The target is 2-C-methyl-D-erythritol 2,4-cyclodiphosphate synthase from Mesotoga.

Target sequence: MRIRVGIGYDIHSIKPGDRGMYLGGVKVSDTFYLVGHSDGDALCHAIVDAILGSTSSGNIGISFPEDEKNRDRRSIEFLMEVAESIRGRWRILNVDAVVVIEKVRLAGFVSSITENVARALGIESEQVNVKPKSGNGSSPGFVQVHAVCLLEKVG

Starting binder sequence: SGGHSDAGIEQMIQHYEAWIEPLESQVERLERLLEEEGDNDEDIKEVIEQLREMIEEFEEMIEALEN

Folding the sequences together gives this model.
Amino acid sequence: MRIRVGIGYDIHSIKPGDRGMYLGGVKVSDTFYLVGHSDGDALCHAIVDAILGSTSSGNIGISFPEDEKNRDRRSIEFLMEVAESIRGRWRILNVDAVVVIEKVRLAGFVSSITENVARALGIESEQVNVKPKSGNGSSPGFVQVHAVCLLEKVG
Amino acid sequence: SGGHSDAGIEQMIQHYEAWIEPLESQVERLERLLEEEGDNDEDIKEVIEQLREMIEEFEEMIEALEN
């Protein structure tokens, strides 16, 4: 099939602290952080998972295992690496993600997040759509990300 | 509130809606691409149908929770 759809999901606990909270490689809080082995960037993780799933290339846990090699890596690097891994075989048409988070307001960061994700993937900002949602009490201690991508086979 | 509270049901509905929204965005994008490229790309049509089936499944789950 010339066009494939991929979906990705990630969830991370939110805790108070000064480590910094990162979404799409952008620091969105100085007073909360996301729990994880890396920087806990759920948006990057969900997008990587969506891209890997659409190409039948595995998942984030197989391609970027939680081991000593990946412990100190920023999740934005996983986006760059997955984009490079598909170069010449697949073209990213777009990425669309819903970010459910209640502890931090993302509205002022959406443009920066969009630009940073697009740059890491090597695509244009209008190909990336990040939509924050409050969750209305459904996600009080967590960030959840639902990502969907479309890829086109090159050639 | 039997096995689930009203808040718990609303959380589940919101989770399914969070999937439907980006899937609908993809359908809209592909429909525009069909209009620009001409209405004869069978691969694009097949992906639209796949996305619509996924959306329908999530919508059926929401309807079940509301009844």

All structures and binding outcomes described here are computational predictions, and none has been measured.

## Trial 1: S25A

Binder S25, in the first helix, hydrogen-bonds to target D96 and K131. The takeaway for S25A is that predicted binding holds steady, so the starting design remains the template. Alanine only grazes those residues, and binder Q26 loses its hydrogen bond to the target's V148 backbone. The serine hydroxyl appears dispensable.

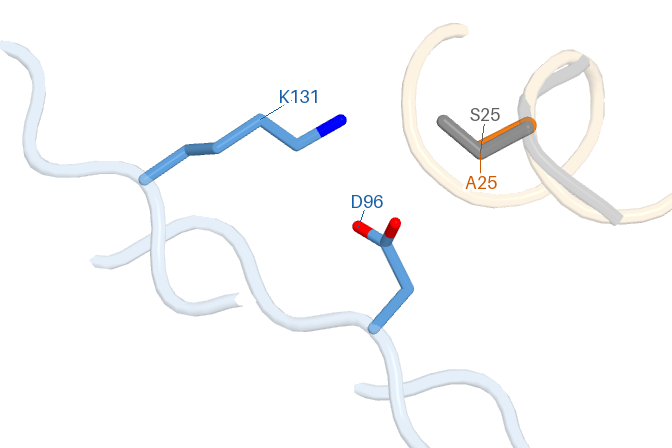
S25A near target D96 and K131, with the old side chain gray, the new one orange and target residues blue. The close-ups each come from a single predicted structure, whose polar contacts are dashed; the discussion ignores those that don't recur across predictions.

## Trial 2: Q11I+L51I

Binder Q11 rests against target S138, while L51, in the second helix, meets target V5. Against the template, Q11I+L51I is predicted to be equivalent and is not adopted. I11 makes no lasting contact, I51 still meets V5, and binder E21, S25 and Q26 each shed an interaction. Isoleucine plausibly preserves the hydrophobic fit at 51.

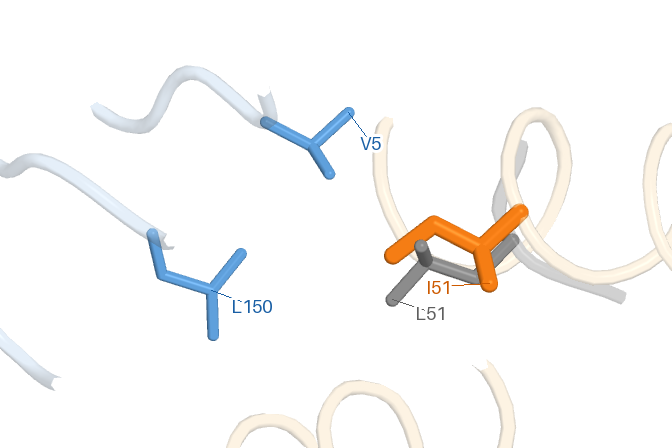
L51I beside target V5 and L150.

## Trial 3: Q14N

Binder Q14 lies against target G135 and hydrogen-bonds to S138. After Q14N, the binder is expected to match the template in affinity, and the template stands. The shorter amide leaves G135 but touches and hydrogen-bonds to S138, which may be all this loop requires.

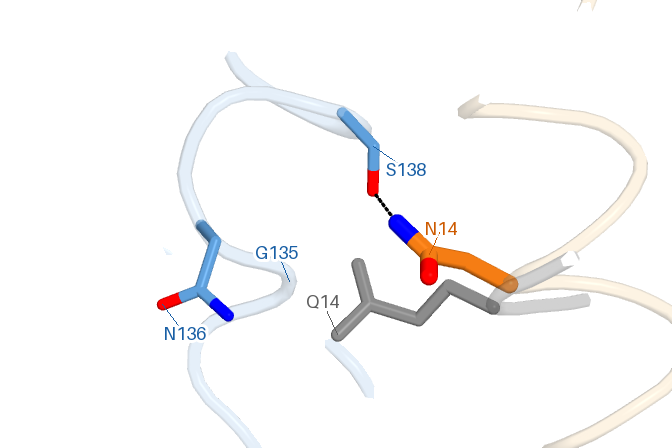
Q14N near target G135, N136 and S138.

## Trial 4: V47L

Binder V47, in the second helix, contacts target I3. Predicted binding after V47L is reduced, and the swap is discarded. The variant cannot be placed reliably on the target, so its contacts are unknown. Leucine is also hydrophobic, which suggests that its extra length or different branching is the difficulty.

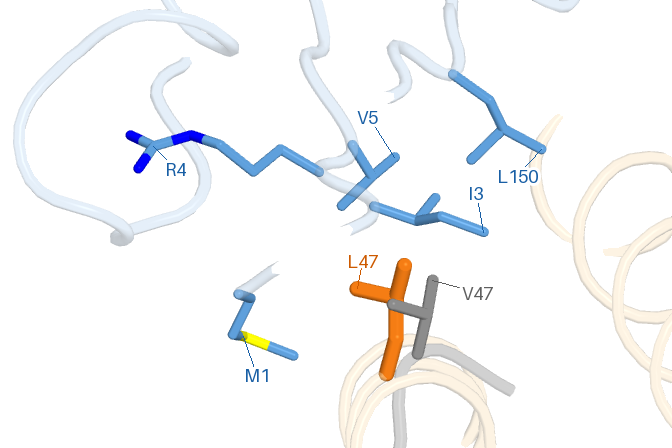
V47L among target M1, I3, V5 and L150.

## Trial 5: H15Y

Binder H15 only brushes target Y9, Q144 and H146. The H15Y variant's predicted affinity increases, and it becomes the template. Tyrosine settles against Y9 and H146, with a backbone hydrogen bond to the latter. Binder V47 also reaches target M1, while E21, S25 and Q26 each lose an interaction. The larger ring probably fills space that histidine leaves open.

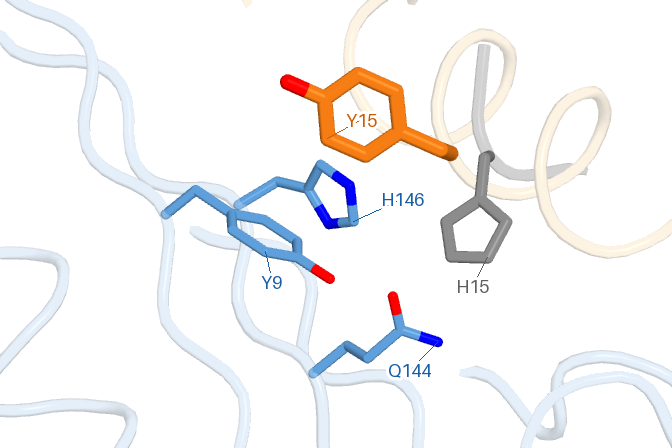
H15Y beside target Y9, Q144 and H146.

## Trial 6: W19H

Binder W19 spans target I7, G8, Y9, H146 and V148. For W19H, the conclusion is that predicted binding deteriorates sharply, so tryptophan stays. No dependable bound arrangement emerges. Glycine has no side chain and leaves room for a broad ring, and the smaller, more polar histidine probably cannot cover this largely nonpolar patch.

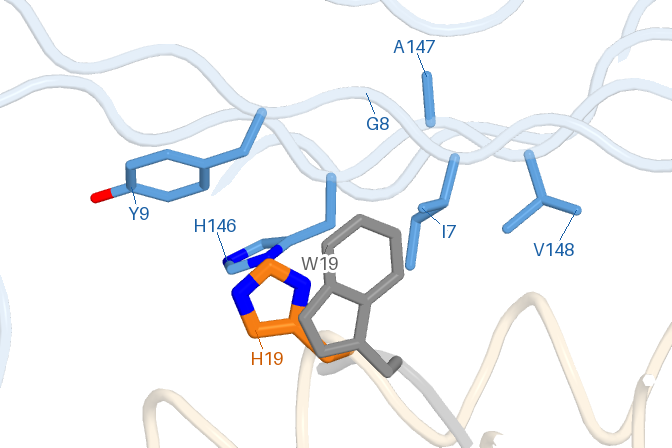
W19H over target I7, G8, Y9, H146 and V148.

## Trial 7: P22K+L30N

Binder P22 sits against target D96, V98 and V148, and L30 against target L150. Relative to the template, P22K+L30N is predicted to be far worse and is rejected. The variant's position on the target is uncertain. Both swaps bring polar groups to hydrophobic side chains, and lysine may also crowd a tight site, but their effects cannot be separated.

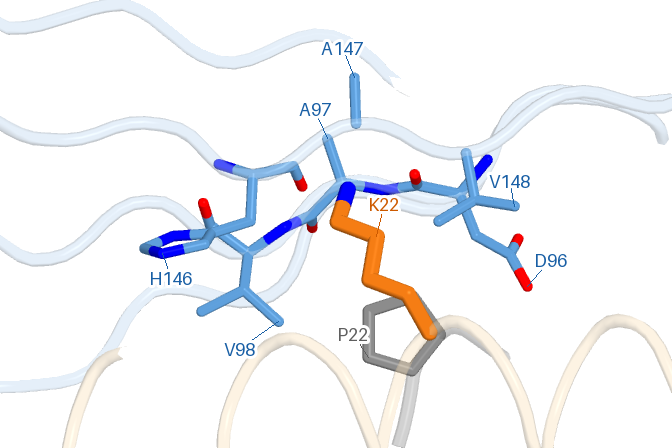
P22K, with the variant laid onto the earlier design's pose, near target D96, V98 and V148.

## Trial 8: Q14W

In the present template, binder Q14 leans on target S138. After Q14W, the binder is expected to lose affinity, so glutamine is retained. Tryptophan touches both G135 and S138, and a hydrogen bond to target H146 is gained by binder W19 but lost by Y15. Since asparagine is tolerated here, the loop may prefer a modest polar residue to a bulky ring.

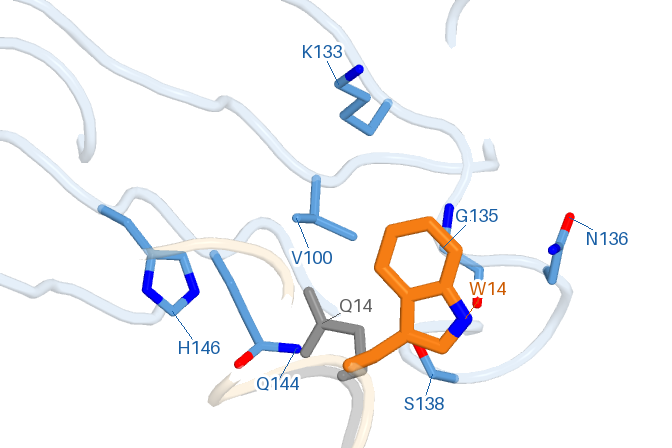
Q14W near target G135, S138 and H146.

## Trial 9: L33F+L51F

Binder L33 has no persistent target contact, whereas L51 meets target V5. Computed binding after L33F+L51F is greatly reduced, and neither swap is kept. The model yields no trustworthy complex. A phenyl ring may be too large beside V5, where isoleucine is accommodated, or F33 may disturb the binder's own packing.

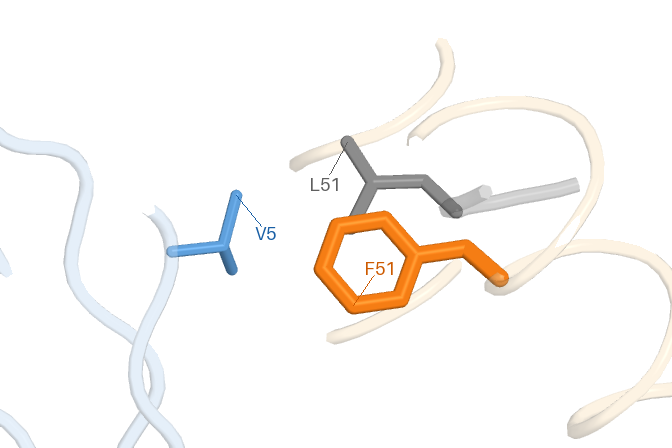
L51F beside target V5.

## Trial 10: E21R+L30M

Binder E21 forms salt bridges with target K131 and K133, and L30 contacts target L150. The E21R+L30M variant's predicted affinity falls steeply, leaving the template in place. Its binding mode is unresolved. Repulsion between arginine and the lysines is a likely cause, although this is also the second large loss involving replacement of L30.

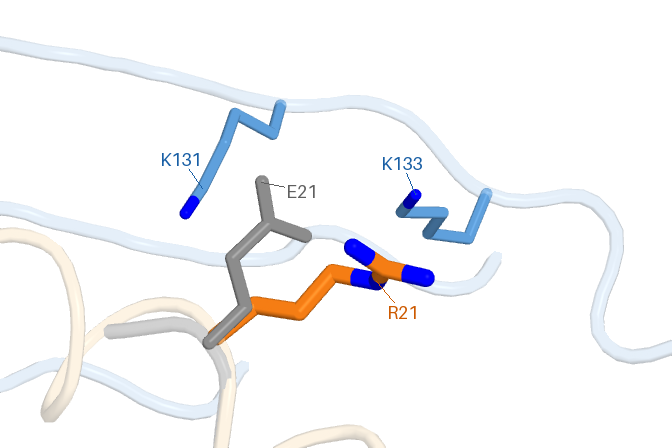
E21R facing target K131 and K133.

## Trial 11: S25D

Binder S25 now hydrogen-bonds to target D96 alone. The upshot of S25D is that predicted binding holds level, and serine stays. Aspartate forms a salt bridge with target K131 but lies near the equally negative D96, while binder V47 loses target M1. Attraction and repulsion may roughly cancel.

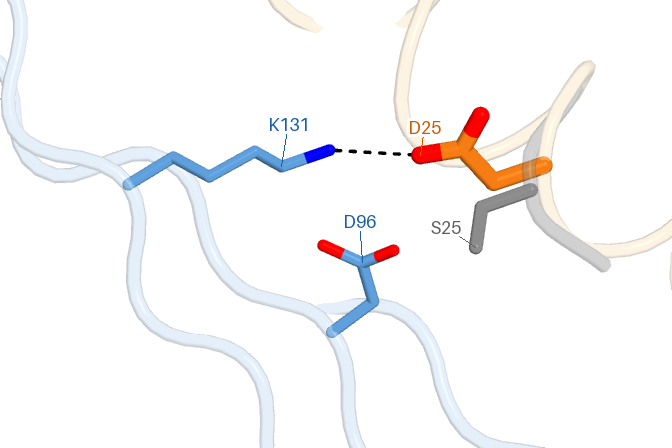
S25D near target D96 and K131.

## Trial 12: E37R

Binder E37, late in the first helix, makes no regular contact with the target. Compared with the template, E37R is predicted to be better and is carried forward. Arginine forms a salt bridge with target E152, despite approaching the positive target R91. The charge reversal seems to extend the interface, with attraction outweighing repulsion.

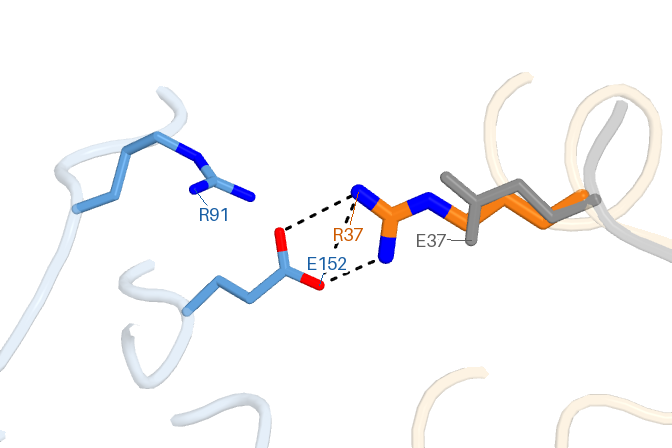
E37R near target R91 and E152.

## Trial 13: Q26T+R29K

Binder Q26 hydrogen-bonds to target N94 and touches V148 and L150, while binder R29 rests on N94. After Q26T+R29K, the binder is expected to gain affinity, and both swaps enter the template. T26 keeps the nonpolar contacts without the hydrogen bond, and K29 still meets N94. Binder D43 gains target M1 and V47 gains V5, while M54 leaves I7. Smaller side chains may let the helices seat better, though neither swap can be credited individually.

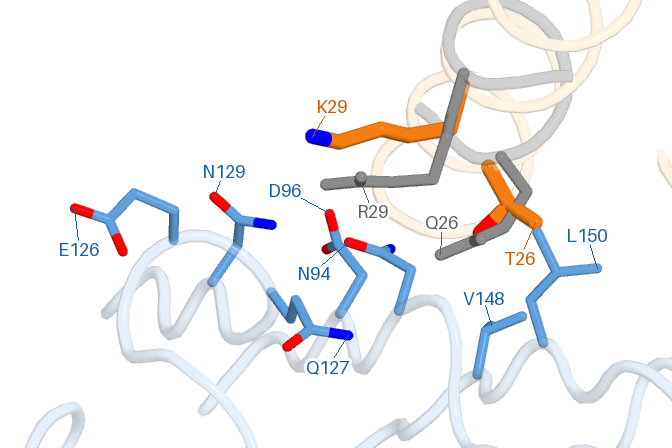
Q26T+R29K near target N94, V148 and L150.

## Trial 14: E21D+D39G

Binder E21 pairs with target K131 and K133, while D39, in the loop between the helices, has no stable target contact. Predicted binding after E21D+D39G is improved, making this the new template. D21 keeps the salt bridges despite lying near target D96, binder S25 regains its hydrogen bond to K131, and G39 stays clear of the target. The shorter acid or a more flexible loop could be responsible; the contacts do not settle which.

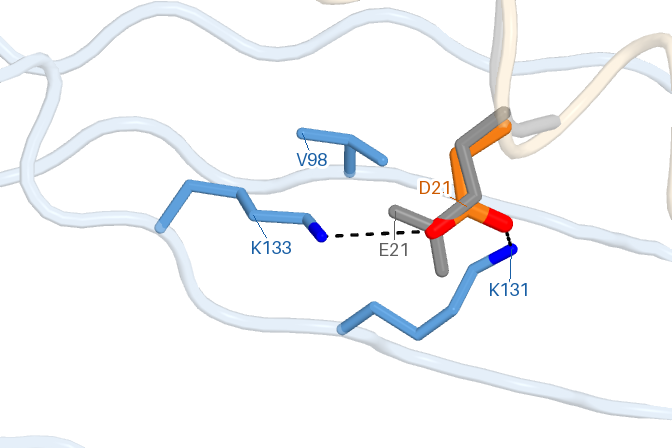
E21D beside target V98, K131 and K133.

## Trial 15: A7L+D21M

Binder A7 does not consistently reach the target, and D21 bridges target K131 and K133. The A7L+D21M variant's predicted affinity is maintained, and the template is unchanged. L7 skims target G137 and S138, and M21 lies against V98 and K133. Binder Q11 gains packing and a hydrogen bond at target S138, and Q14 hydrogen-bonds to K133. These contacts may offset the lost salt bridges, so an acid at 21 does not appear essential.

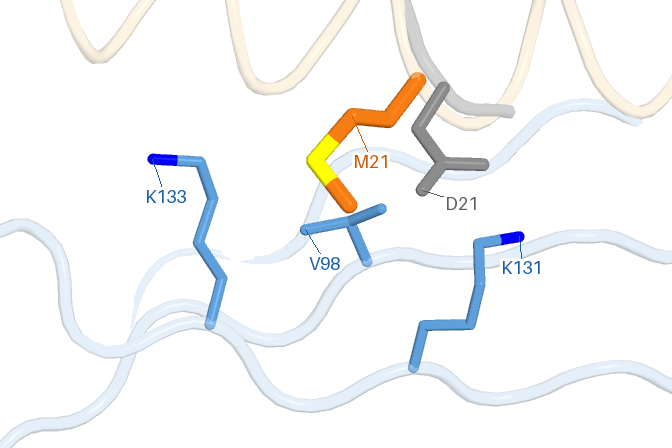
D21M beside target V98, K131 and K133.

## Trial 16: Q14I+I44L

Binder Q14 now contacts target V100 and S138, and I44 contacts target I3. The result for Q14I+I44L is that predicted binding deteriorates, and the pair is dropped. I14 touches V100 and G135, L44 retains I3, and binder A18 gains target V98. However, binder D21 loses its salt bridge to K133, D43 its hydrogen bond to the target's R2 backbone, and V47 its contact with V5. Either swap might shift the helices enough to cause these scattered losses.

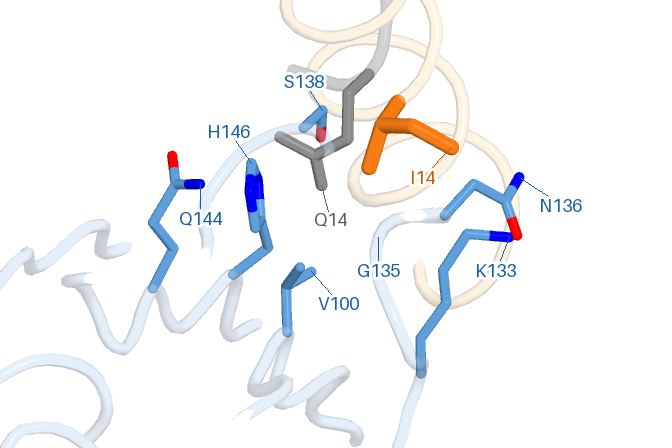
Q14I near target V100, G135 and S138.

## Trial 17: A18P+S25L

Binder A18 sits against target H146, and S25 hydrogen-bonds to target K131. Set against the template, A18P+S25L is predicted to be far worse and is not retained. P18 touches V100 and H146, and L25 presses on target D96. Binder Y15 loses its packing on H146, and D21 draws away from D96 and no longer packs against K131. Proline may distort the helix, or leucine may cover a charged residue unfavorably.

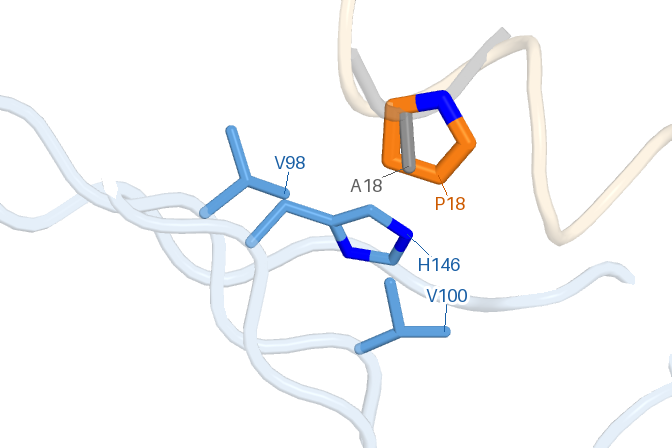
A18P near target V98, V100 and H146.

## The final design and the target's preferences

The best design is the template from trial 14, carrying H15Y+E21D+Q26T+R29K+E37R+D39G. It is predicted to bind far better than the starting design, and its interface is modelled with confidence.

Final binder sequence: SGGHSDAGIEQMIQYYEAWIDPLESTVEKLERLLEERGGNDEDIKEVIEQLREMIEEFEEMIEALEN

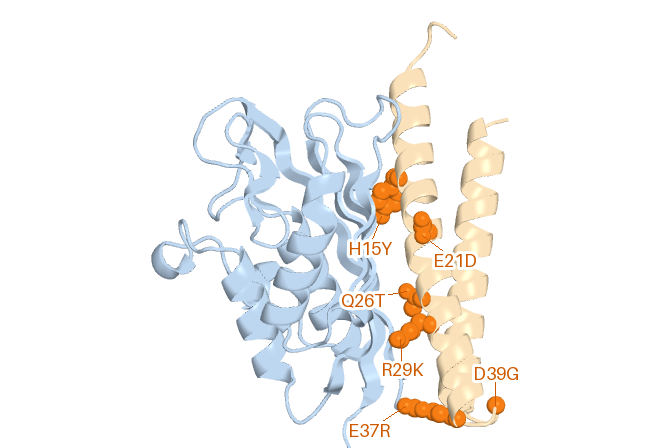
The final complex, with the target pale blue, the binder pale orange and side chains that differ from the start as orange spheres.

The predictions favor a binder that covers the target's strands with closely fitted, mostly nonpolar side chains. Tryptophan at binder position 19 and tyrosine at 15 cover the region around target Y9 and H146. P22, L23 and T26 gather at target V148, and L30 meets L150. In the second helix, I44, V47 and L51 cover target I3 and V5, with valine preferred to leucine at 47.

Around this core, the predictions favor arginine at binder 37, opposite target E152, and a modest amide at 14, beside target S138. Aspartate at 21 suits target K131 and K133, although methionine is tolerated together with A7L. Position 25 accepts serine, alanine or aspartate. The benefits of T26 with K29, and D21 with G39, are supported only as pairs.

The predictions argue against histidine at 19 and tryptophan at 14. On the weaker evidence of paired swaps, they also discourage a positive charge at 21 or 22, proline at 18, leucine at 25, replacement of L30, phenylalanine at 33 or 51, and isoleucine at 14 combined with leucine at 44.